Target, an MGMT family protein from Armatimonadota: MTTNYDGKGLASELYERVAEIPEGYATSYSALGRSLSRPVSGLLVGKWMHRCPSDHPWWRVLAADGSLVVGRKDPMAGHEQRERLEAEGFAFTADGCLIFGERFWEP

Starting antibody Fv: VH: EVQLQQSGPELEKPGASVKISCMASGYTFTDYAINWVKQSNGKSLEWIGNIYPKYGYTRYNQKFKDKATLTVDKSSSTAYMQLKSLTSEDSAVYYCARSPFSPGGSAAMDYWGQGTSVTVSS VL: DIVMTQSPATLSVTPGDRVSLSCRASQSDDIVLHWYQQKSHESPRLLIKYMDSPDIPSRFSGSGSGSDFTLSINSVEPEDVGVYYCQNTDYDTQTFGSGTKLEIK

In silico complex, binder last:
């Protein structure tokens, strides 16, 4: 570990948890928030996911209802997220929500 | 093995345009953004903008949006930057650099081209 | 409009010295910071990226919080001569610092 940014302890913990999400699984902002050493809201997790390292599986994190909320502010990111999830075998409703099925990851 | 090979030096007159190429190899071209960076006087670095080849989306630094145009040719894995209405202030070394896709724009530029010198004569 | 201020502009050292290069952002929140090294007549090279452990010599380390960030080299080697740039990245803007030149006395 060659970097250490003070004040980022829970965010760093979040990103380590995101790195643990297996291929073919996805989870929610709120589930990740509850899993941290000091639980935080799904809203705060969503804010921190904006800065998630690009080599971590950021696309496997979305709203509990299956919506790709990153696409509301960044349509390109929403498009990319859906494409990566479809490549991992996920299906979507006609309204564009991911169908978790048995592939919801509990951190 | 990731390589970004840029076109050679350019010497131009004021008012001309120049188009610099950046040919990518060793990775899937459409999976990474291509950034362009200006280095003035061998020190100052300025981000010009980027393009994500898969979707063709571009982002520009406001300072450069009337100066630079970014394009790609997916079939040749090549990115281009055109600079128009050249002045002596455009004399610099220009780099292309790739970055992984990041919805927050947080990704670092992990591989850089060798640079292209542009000299605008007075 | 984030300004990245690096200090010192030039740092002259002896091999084996422990050195620190400072990078300060004009804002204290939402800073994603990367460090690059540029040796003479070469392109910049990614040295340290935010929240990750890149494959670089162990003598380099990054630290910081809020708006203040430091690149540390715990034992400078002659091959470390060059200019070091910090970079803040954001969705719509990317800003480089002015650079710190590291040279051997």
């Amino acid at each position: 570990m060659t970097t250490n940014y003070d004040g980022k302890g829970l965010a760093s913990e979040l990103y380590e948890r995101v790195a643990e999400i297996p291929e073919g699984y996805a989870t929610s902002y709120s589930a990740l928030g509850r899993s941290l050493s000091r639980p935080v809201s799904g809203l705060l997790v969503g804010k921190w996911m904006h800065r998630c390292p690009s080599d971590h599986p950021w696309w496997r994190v979305l709203a509990a209802d299956g919506s790709l909320v990153v696409g509301r502010k960044d349509p390109m990111a929403g498009h990319e997220q859906r494409e990566r999830l479809e490549a991992e075998g996920f299906a979507f409703t006609a309204d564009g929500c991911l169908i978790f099925g048995e592939r919801f990851w509990e951190p | 093995e990731v390589q970004l090979q840029q076109s050679g030096p350019e010497l131009e007159k004021p008012g001309a345009s120049v188009k610099i190429s950046c040919m990518a190899s060793g990775y899937t071209f459409t999976d990474y953004a291509i950034n362009w960076v200006k280095q003035s006087n061998g020190k100052s670095l300025e981000w010009i903008g980027n393009i994500y080849p898969k979707y063709g989306y571009t982002r520009y630094n406001q300072k450069f949006k009337d100066k630079a145009t970014l394009t790609v040719d997916k079939s040749s894995s090549t990115a281009y930057m055109q600079l128009k209405s050249l002045t002596s202030e455009d004399s610099a070394v220009y780099y292309c650099a790739r970055s992984p896709f990041s919805p927050g724009g947080s990704a670092a530029m992990d591989y850089w081209g060798q640079g292209t010198s542009v000299t605008v004569s007075s | 409009d984030i300004v990245m201020t690096q200090s010192p502009a030039t740092l002259s050292v002896t091999p084996g010295d422990r050195v620190s290069l400072s990078c300060r952002a004009s804002q204290s929140d939402d800073i994603v910071l990367h460090w690059y090294q540029q040796k003479s007549h070469e392109s910049p090279r990614l040295l340290i990226k935010y929240m990750d452990s890149p494959d670089i010599p162990s003598r380099f380390s990054g630290s910081g919080s809020g708006s203040d960030f430091t690149l540390s080299i715990n034992s400078v080697e002659p091959e470390d001569v060059g200019v070091y740039y910090c970079q803040n990245t954001d969705y719509d803007t990317q800003t480089f610092g002015s650079g710190t030149k590291l040279e051997i006395k």

Residues are numbered sequentially along each chain, not by an antibody scheme. Nothing was measured: all structures and effects on binding were predicted by a model.

The site included a helical stretch of the target carrying Met76, Ala77, His79, Glu80 and Glu83, which faced the heavy chain, as did the nearby Trp58. The light chain met the target's N-terminal loop around Tyr5, and both chains approached the segment from His50 to Asp55. Each mutant was built on, and compared with, the best design so far, called the baseline.

## Mutant 1

With heavy-chain Y52W/F101N and light-chain D52M/T89G, predicted binding went down sharply. Heavy-chain Tyr52 had hydrogen-bonded to target Glu80, and heavy-chain Phe101 had lain against target Trp58, Met76, Ala77 and Glu80. A small, polar asparagine probably could not replace that ring, but the mutant had no reliable pose to confirm this.

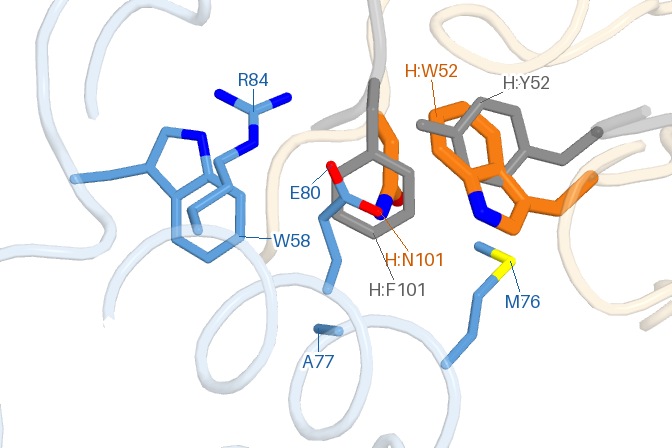
Heavy-chain F101N and Y52W near target Trp58, Met76 and Glu80, with old side chains gray, new ones orange and target residues blue. The close-ups each come from a single predicted structure, whose polar contacts are dashed; the text counts only contacts that most of the models share.

## Mutant 2

When heavy-chain A33F and light-chain S53T/Y91I were introduced, modelled binding improved. Heavy-chain Phe33, in CDR-H1, reached target Met76, which alanine had not; an aromatic ring suits methionine's flexible, nonpolar side chain. Light-chain Ile91 kept the contact with target Asp74, while light-chain Thr53 lost the one with target Met1. The new ring was a plausible contributor, and all three changes entered the baseline.

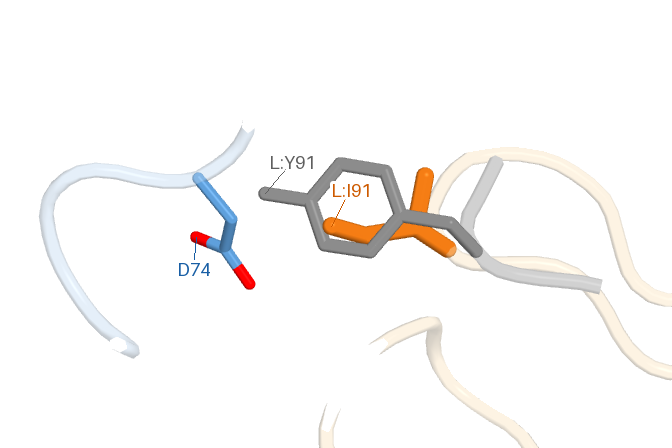
Light-chain Y91I beside target Asp74.

## Mutant 3

The prediction was that heavy-chain F33W/K54H/P103V with light-chain T89K weakened binding. Heavy-chain Lys54 had formed salt bridges with target Glu80 and Glu83, whereas histidine offered only a hydrogen bond to Glu83. Losing the positive charge may have outweighed the added contacts of heavy-chain Val103 with target His50 and Val70.

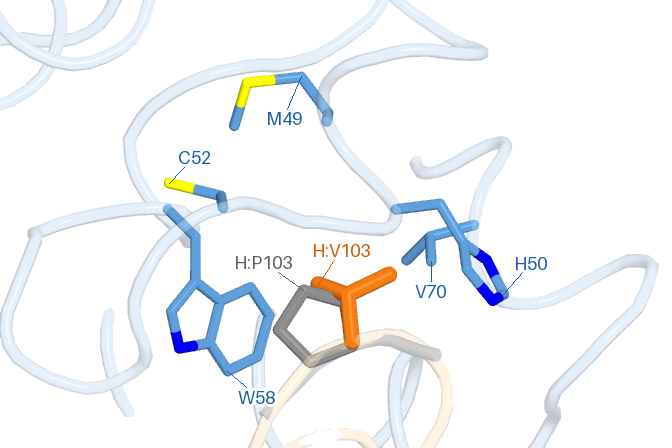
Heavy-chain P103V among target His50, Trp58 and Val70.

## Mutant 4

As a result of light-chain Y50L, computed affinity decreased. In the baseline, this CDR-L2 tyrosine rested on target Thr3; leucine lay against target Tyr5 instead. The broader, partly polar ring may have suited the target's N-terminal loop better, though the contacts gave no clear explanation.

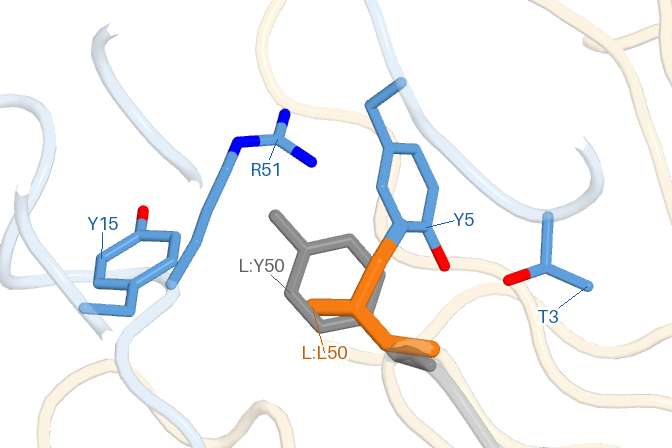
Light-chain Y50L near target Thr3, Tyr5 and Arg51.

## Mutant 5

Heavy-chain S102G/G104Q with light-chain L33M/I91M probably left the Fv binding less tightly, according to the model. Heavy-chain Gly104 had made a backbone hydrogen bond to target Arg51, and glutamine bonded to target His50 instead. On the light chain, Met33 only grazed target Tyr5 and Met91 lost target Asp74. Any of these losses could have contributed.

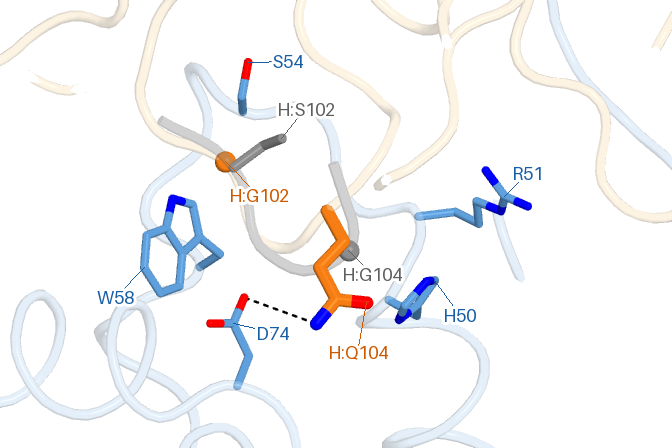
Heavy-chain G104Q and S102G near target His50, Arg51 and Ser54.

## Mutant 6

Introducing heavy-chain Y52L/Y55G/F101W/S106N greatly decreased predicted affinity. Both CDR-H2 tyrosines had packed against target Met76 and hydrogen-bonded to target Glu80, and neither replacement had a side chain able to make that bond. The central CDR-H3 ring was enlarged at the same time. No pose could be trusted, so the cause remained uncertain.

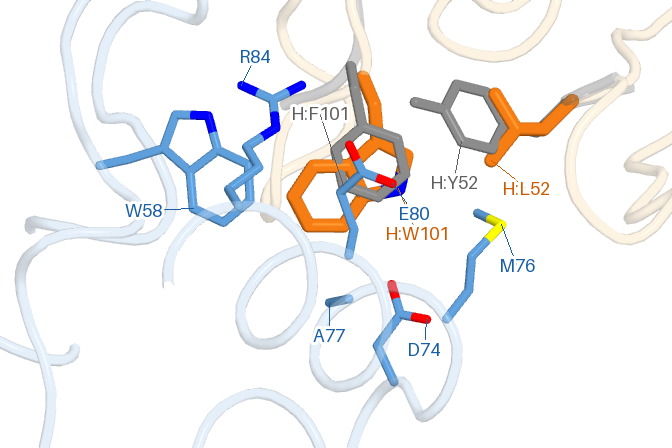
Heavy-chain F101W and Y52L near target Trp58, Met76 and Glu80.

## Mutant 7

With heavy-chain Y57L/F101Y/S106F and light-chain I91L, modelled binding fell steeply. Heavy-chain Tyr101 kept phenylalanine's contacts and added a hydrogen bond to the backbone of target Ala77, while heavy-chain Phe106 reached target His50 and Arg51. However, target Asp74 lost both its contact with light-chain residue 91 and its salt bridge with heavy-chain Arg59. That loss, or crowding in CDR-H3, may have cancelled the gains.

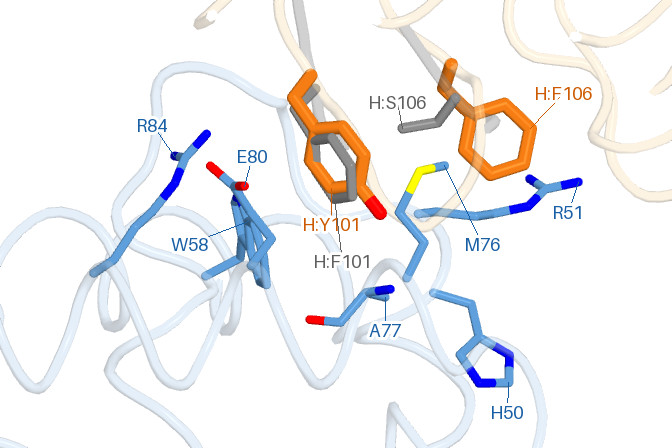
Heavy-chain F101Y and S106F near target His50, Arg51, Trp58 and Ala77.

## Mutant 8

When heavy-chain P103K was introduced alone, predicted binding declined sharply. Proline in CDR-H3 had sat against target Trp58; lysine still did, and also reached target Val70. The contacts did not explain the drop, but lysine probably brought an unpaired charge into a nonpolar spot and removed proline's restraint on the loop.

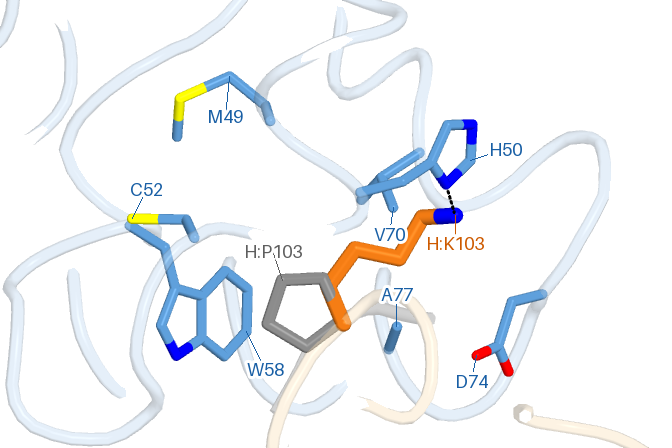
Heavy-chain P103K near target Trp58 and Val70.

## Mutant 9

Heavy-chain S102P with light-chain V32L/D90G was expected to weaken binding greatly. Light-chain Leu32 touched target Arg51 as valine had, but the pose moved, and the light chain lost contacts with target Tyr5, Pro53 and Asp74. Adding a proline and a glycine may have reshaped the two CDR3 loops, though no single change could be blamed.

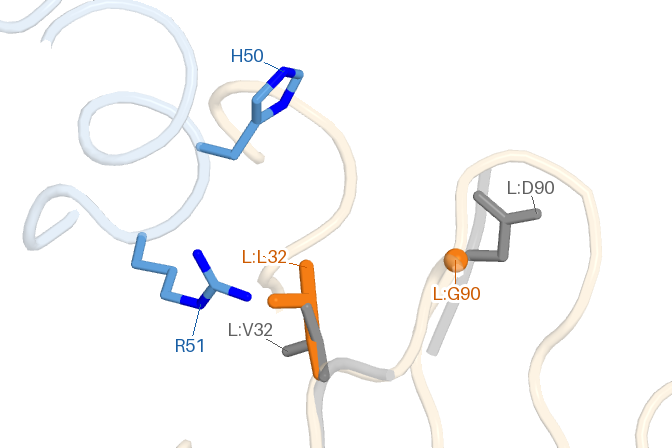
Light-chain V32L and D90G near target His50 and Arg51, with the old binder laid onto the new pose.

## Mutant 10

As a result of heavy-chain Y55D, predicted affinity decreased. Tyrosine had covered target Met76 and Glu80 and hydrogen-bonded to the latter, whereas aspartate scarcely reached Met76. Some light-chain packing on target Tyr5 also disappeared. A short, negative side chain probably both lost nonpolar surface and was repelled by the target's glutamates.

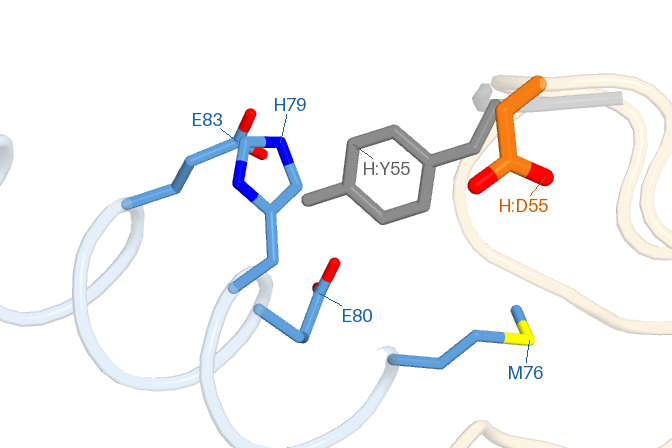
Heavy-chain Y55D facing target Met76, His79, Glu80 and Glu83.

## Mutant 11

Light-chain K49F probably left the Fv binding far less tightly, by the model's estimate. This framework lysine had formed a salt bridge with target Asp55. Phenylalanine merely brushed target Tyr5, and the binder settled in a different position, suggesting that the charge pair had anchored the light chain.

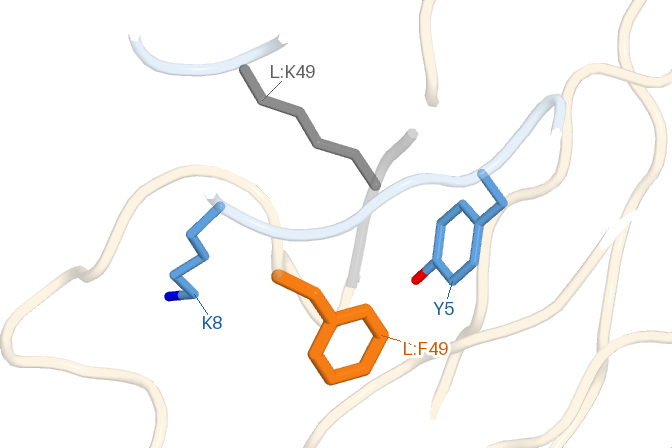
Light-chain K49F near target Tyr5 and Lys8, with the old binder laid onto the new pose.

## Mutant 12

Introducing heavy-chain Y52W/Y55W/P100R/S102R greatly reduced computed affinity. On the heavy chain, Trp52 lacked tyrosine's hydrogen bond to target Glu80, Trp55 left target Met76 for His79 and Glu83, and Phe101 lost touch with Glu80. Heavy-chain Arg102 bonded to the backbone of target His50 but lay against target Arg51, a like charge. Together, the larger side chains may have crowded the site.

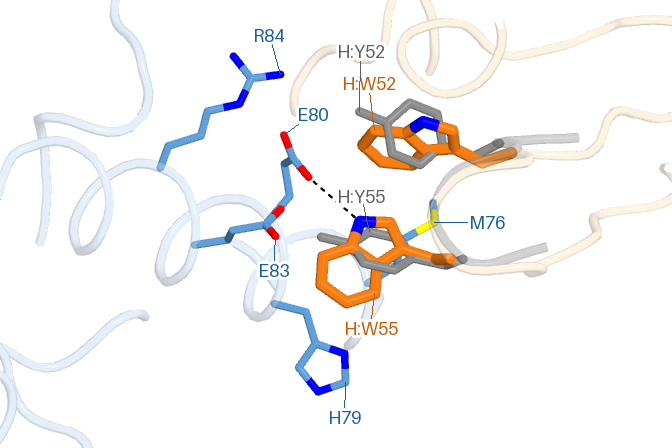
Heavy-chain Y55W and Y52W along target Met76, His79, Glu80 and Glu83.

## Mutant 13

With heavy-chain Y57G, predicted binding went up. The CDR-H2 tyrosine had packed against target Met76, which glycine hardly touched, so the contacts did not account for the gain. Glycine may have eased the loop's conformation or relieved crowding among the rings around Met76. The change was kept in the baseline.

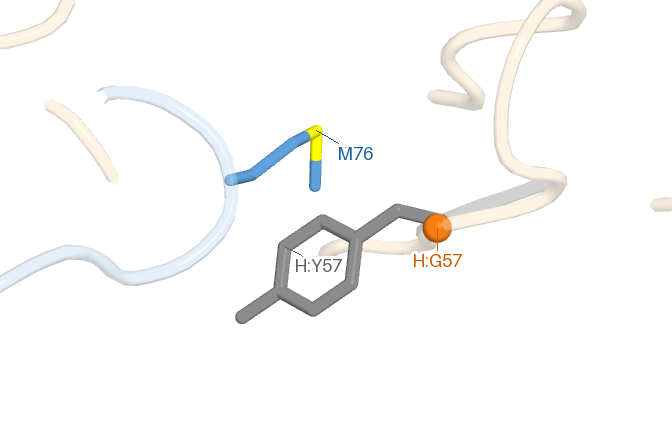
Heavy-chain Y57G beside target Met76.

## Mutant 14

When heavy-chain P103A and light-chain V32Y/K49L/M51T were introduced, modelled binding declined steeply. Light-chain Met51 had nestled among target Asn4, Ser12, Tyr15 and Pro53, and the shorter threonine reached none of them. Light-chain Leu49 could not pair with target Asp55, and the pose shifted, as with K49F. Losing that salt bridge may have been enough, so the cost of the other changes was unclear.

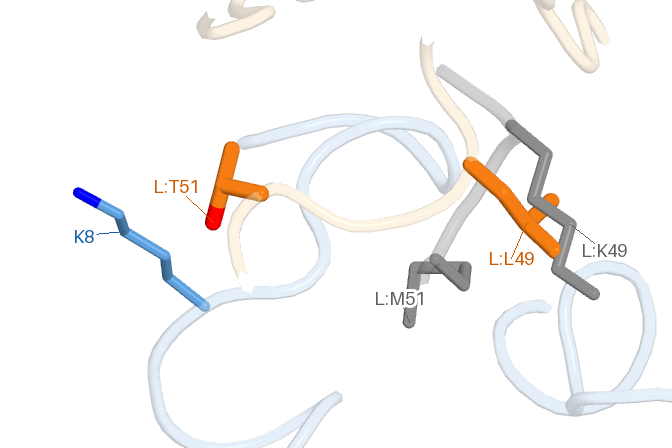
Light-chain M51T and K49L near target Lys8, with the old binder laid onto the new pose.

## Mutant 15

The prediction was that heavy-chain Y55M left binding about unchanged. Methionine kept the packing on target Met76, His79 and Glu80 but gave up tyrosine's hydrogen bonds to that helix. Nonpolar coverage therefore seemed to matter more than the hydroxyl, although a new salt bridge between light-chain Asp30 and target Arg51 may have compensated. The baseline retained tyrosine.

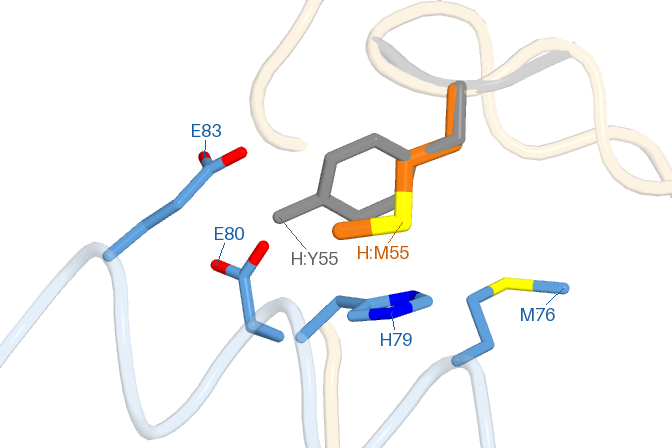
Heavy-chain Y55M against target Met76, His79 and Glu80.

## Mutant 16

After light-chain D52S, computed affinity held roughly steady. The CDR-L2 aspartate had sat close to target Asp55, and serine removed that pairing of like charges while making little contact itself. The repulsion had perhaps been minor, with light-chain Lys49 nearby to offset it. The change was not kept.

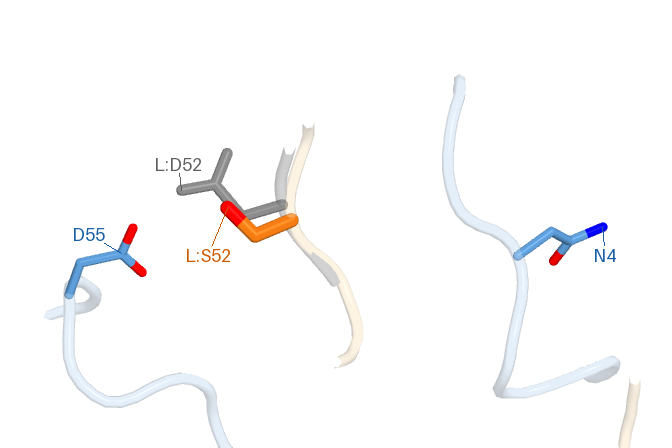
Light-chain D52S near target Asn4 and Asp55.

## Mutant 17

Heavy-chain D31S/Y55F/S102G/A107G probably left the Fv binding more tightly, according to the model. Heavy-chain Phe55 lay along target Met76, His79, Glu80 and Glu83 without hydrogen bonds, consistent with the methionine result. Heavy-chain Ser31 made no lasting contact, and the new glycines only skimmed target Ser54, but they may have let CDR-H3 settle, since its Pro103 now reached target Cys52. No change was isolated, and all four entered the baseline.

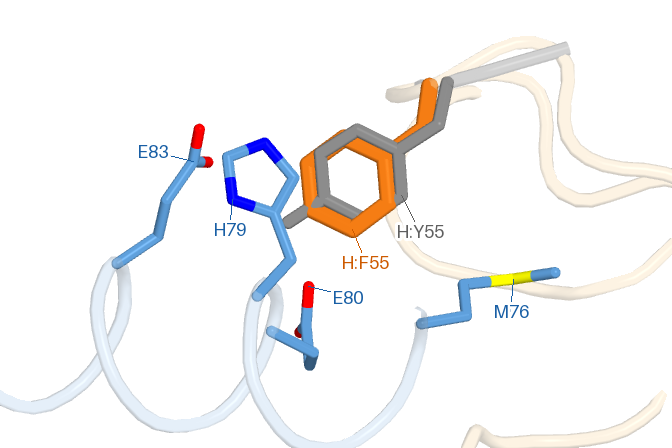
Heavy-chain Y55F along target Met76, His79, Glu80 and Glu83.

## Mutant 18

Introducing heavy-chain F33G greatly decreased predicted affinity. The contact with target Met76 vanished, and CDR-H3 lost its packing on target Ser54 and Cys52 and a backbone hydrogen bond with target His50. The ring thus appeared both to cover Met76 and to support the neighbouring loop, in keeping with a role for A33F in mutant 2.

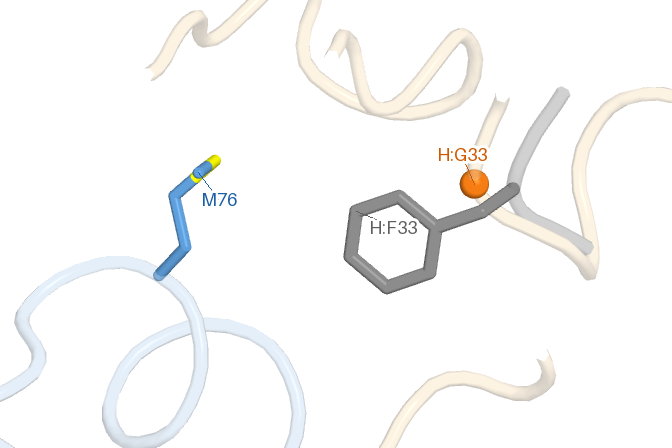
Heavy-chain F33G beside target Met76.

## What the predictions favored

The best design was mutant 17, carrying heavy-chain D31S/A33F/Y55F/Y57G/S102G/A107G and light-chain S53T/Y91I. It was predicted to bind far better than the starting Fv, with a confidently modelled interface.

Final sequence: VH: EVQLQQSGPELEKPGASVKISCMASGYTFTSYFINWVKQSNGKSLEWIGNIYPKFGGTRYNQKFKDKATLTVDKSSSTAYMQLKSLTSEDSAVYYCARSPFGPGGSGAMDYWGQGTSVTVSS VL: DIVMTQSPATLSVTPGDRVSLSCRASQSDDIVLHWYQQKSHESPRLLIKYMDTPDIPSRFSGSGSGSDFTLSINSVEPEDVGVYYCQNTDIDTQTFGSGTKLEIK

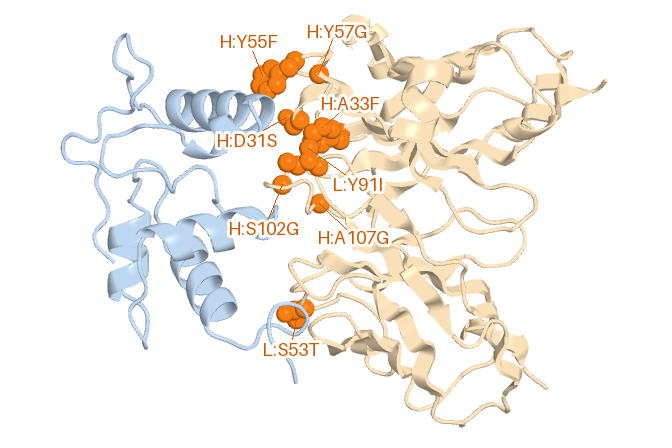
The whole final complex, with the target pale blue, the binder pale orange and side chains that differ from the start as orange spheres.

The predictions favored a nonpolar cover for target Met76, formed by heavy-chain Phe33, Tyr52, Phe55 and Phe101, with glycine preferred to a further ring at heavy-chain position 57. Heavy-chain position 55 appeared to need a sizeable nonpolar side chain but no hydroxyl. Against target Trp58, heavy-chain Phe101 and Pro103 were preferred, although only Pro103 was tested alone.

Around this core, the target's acids were paired with positive side chains: Asp55 with light-chain Lys49, Glu80 and Glu83 with heavy-chain Lys54, and Asp74 with heavy-chain Arg59. The evidence was strongest for Lys49. Light-chain Tyr50 was preferred to leucine, and light-chain Met51 fitted against target Ser12, Tyr15 and Pro53.

The predictions argued against removing the ring at heavy-chain position 33, placing an acid at heavy-chain 55 or a lysine at heavy-chain 103, and taking the charge from light-chain 49. Bulkier CDR-H3 residues appeared only in mutants predicted to bind less well, even when they added contacts.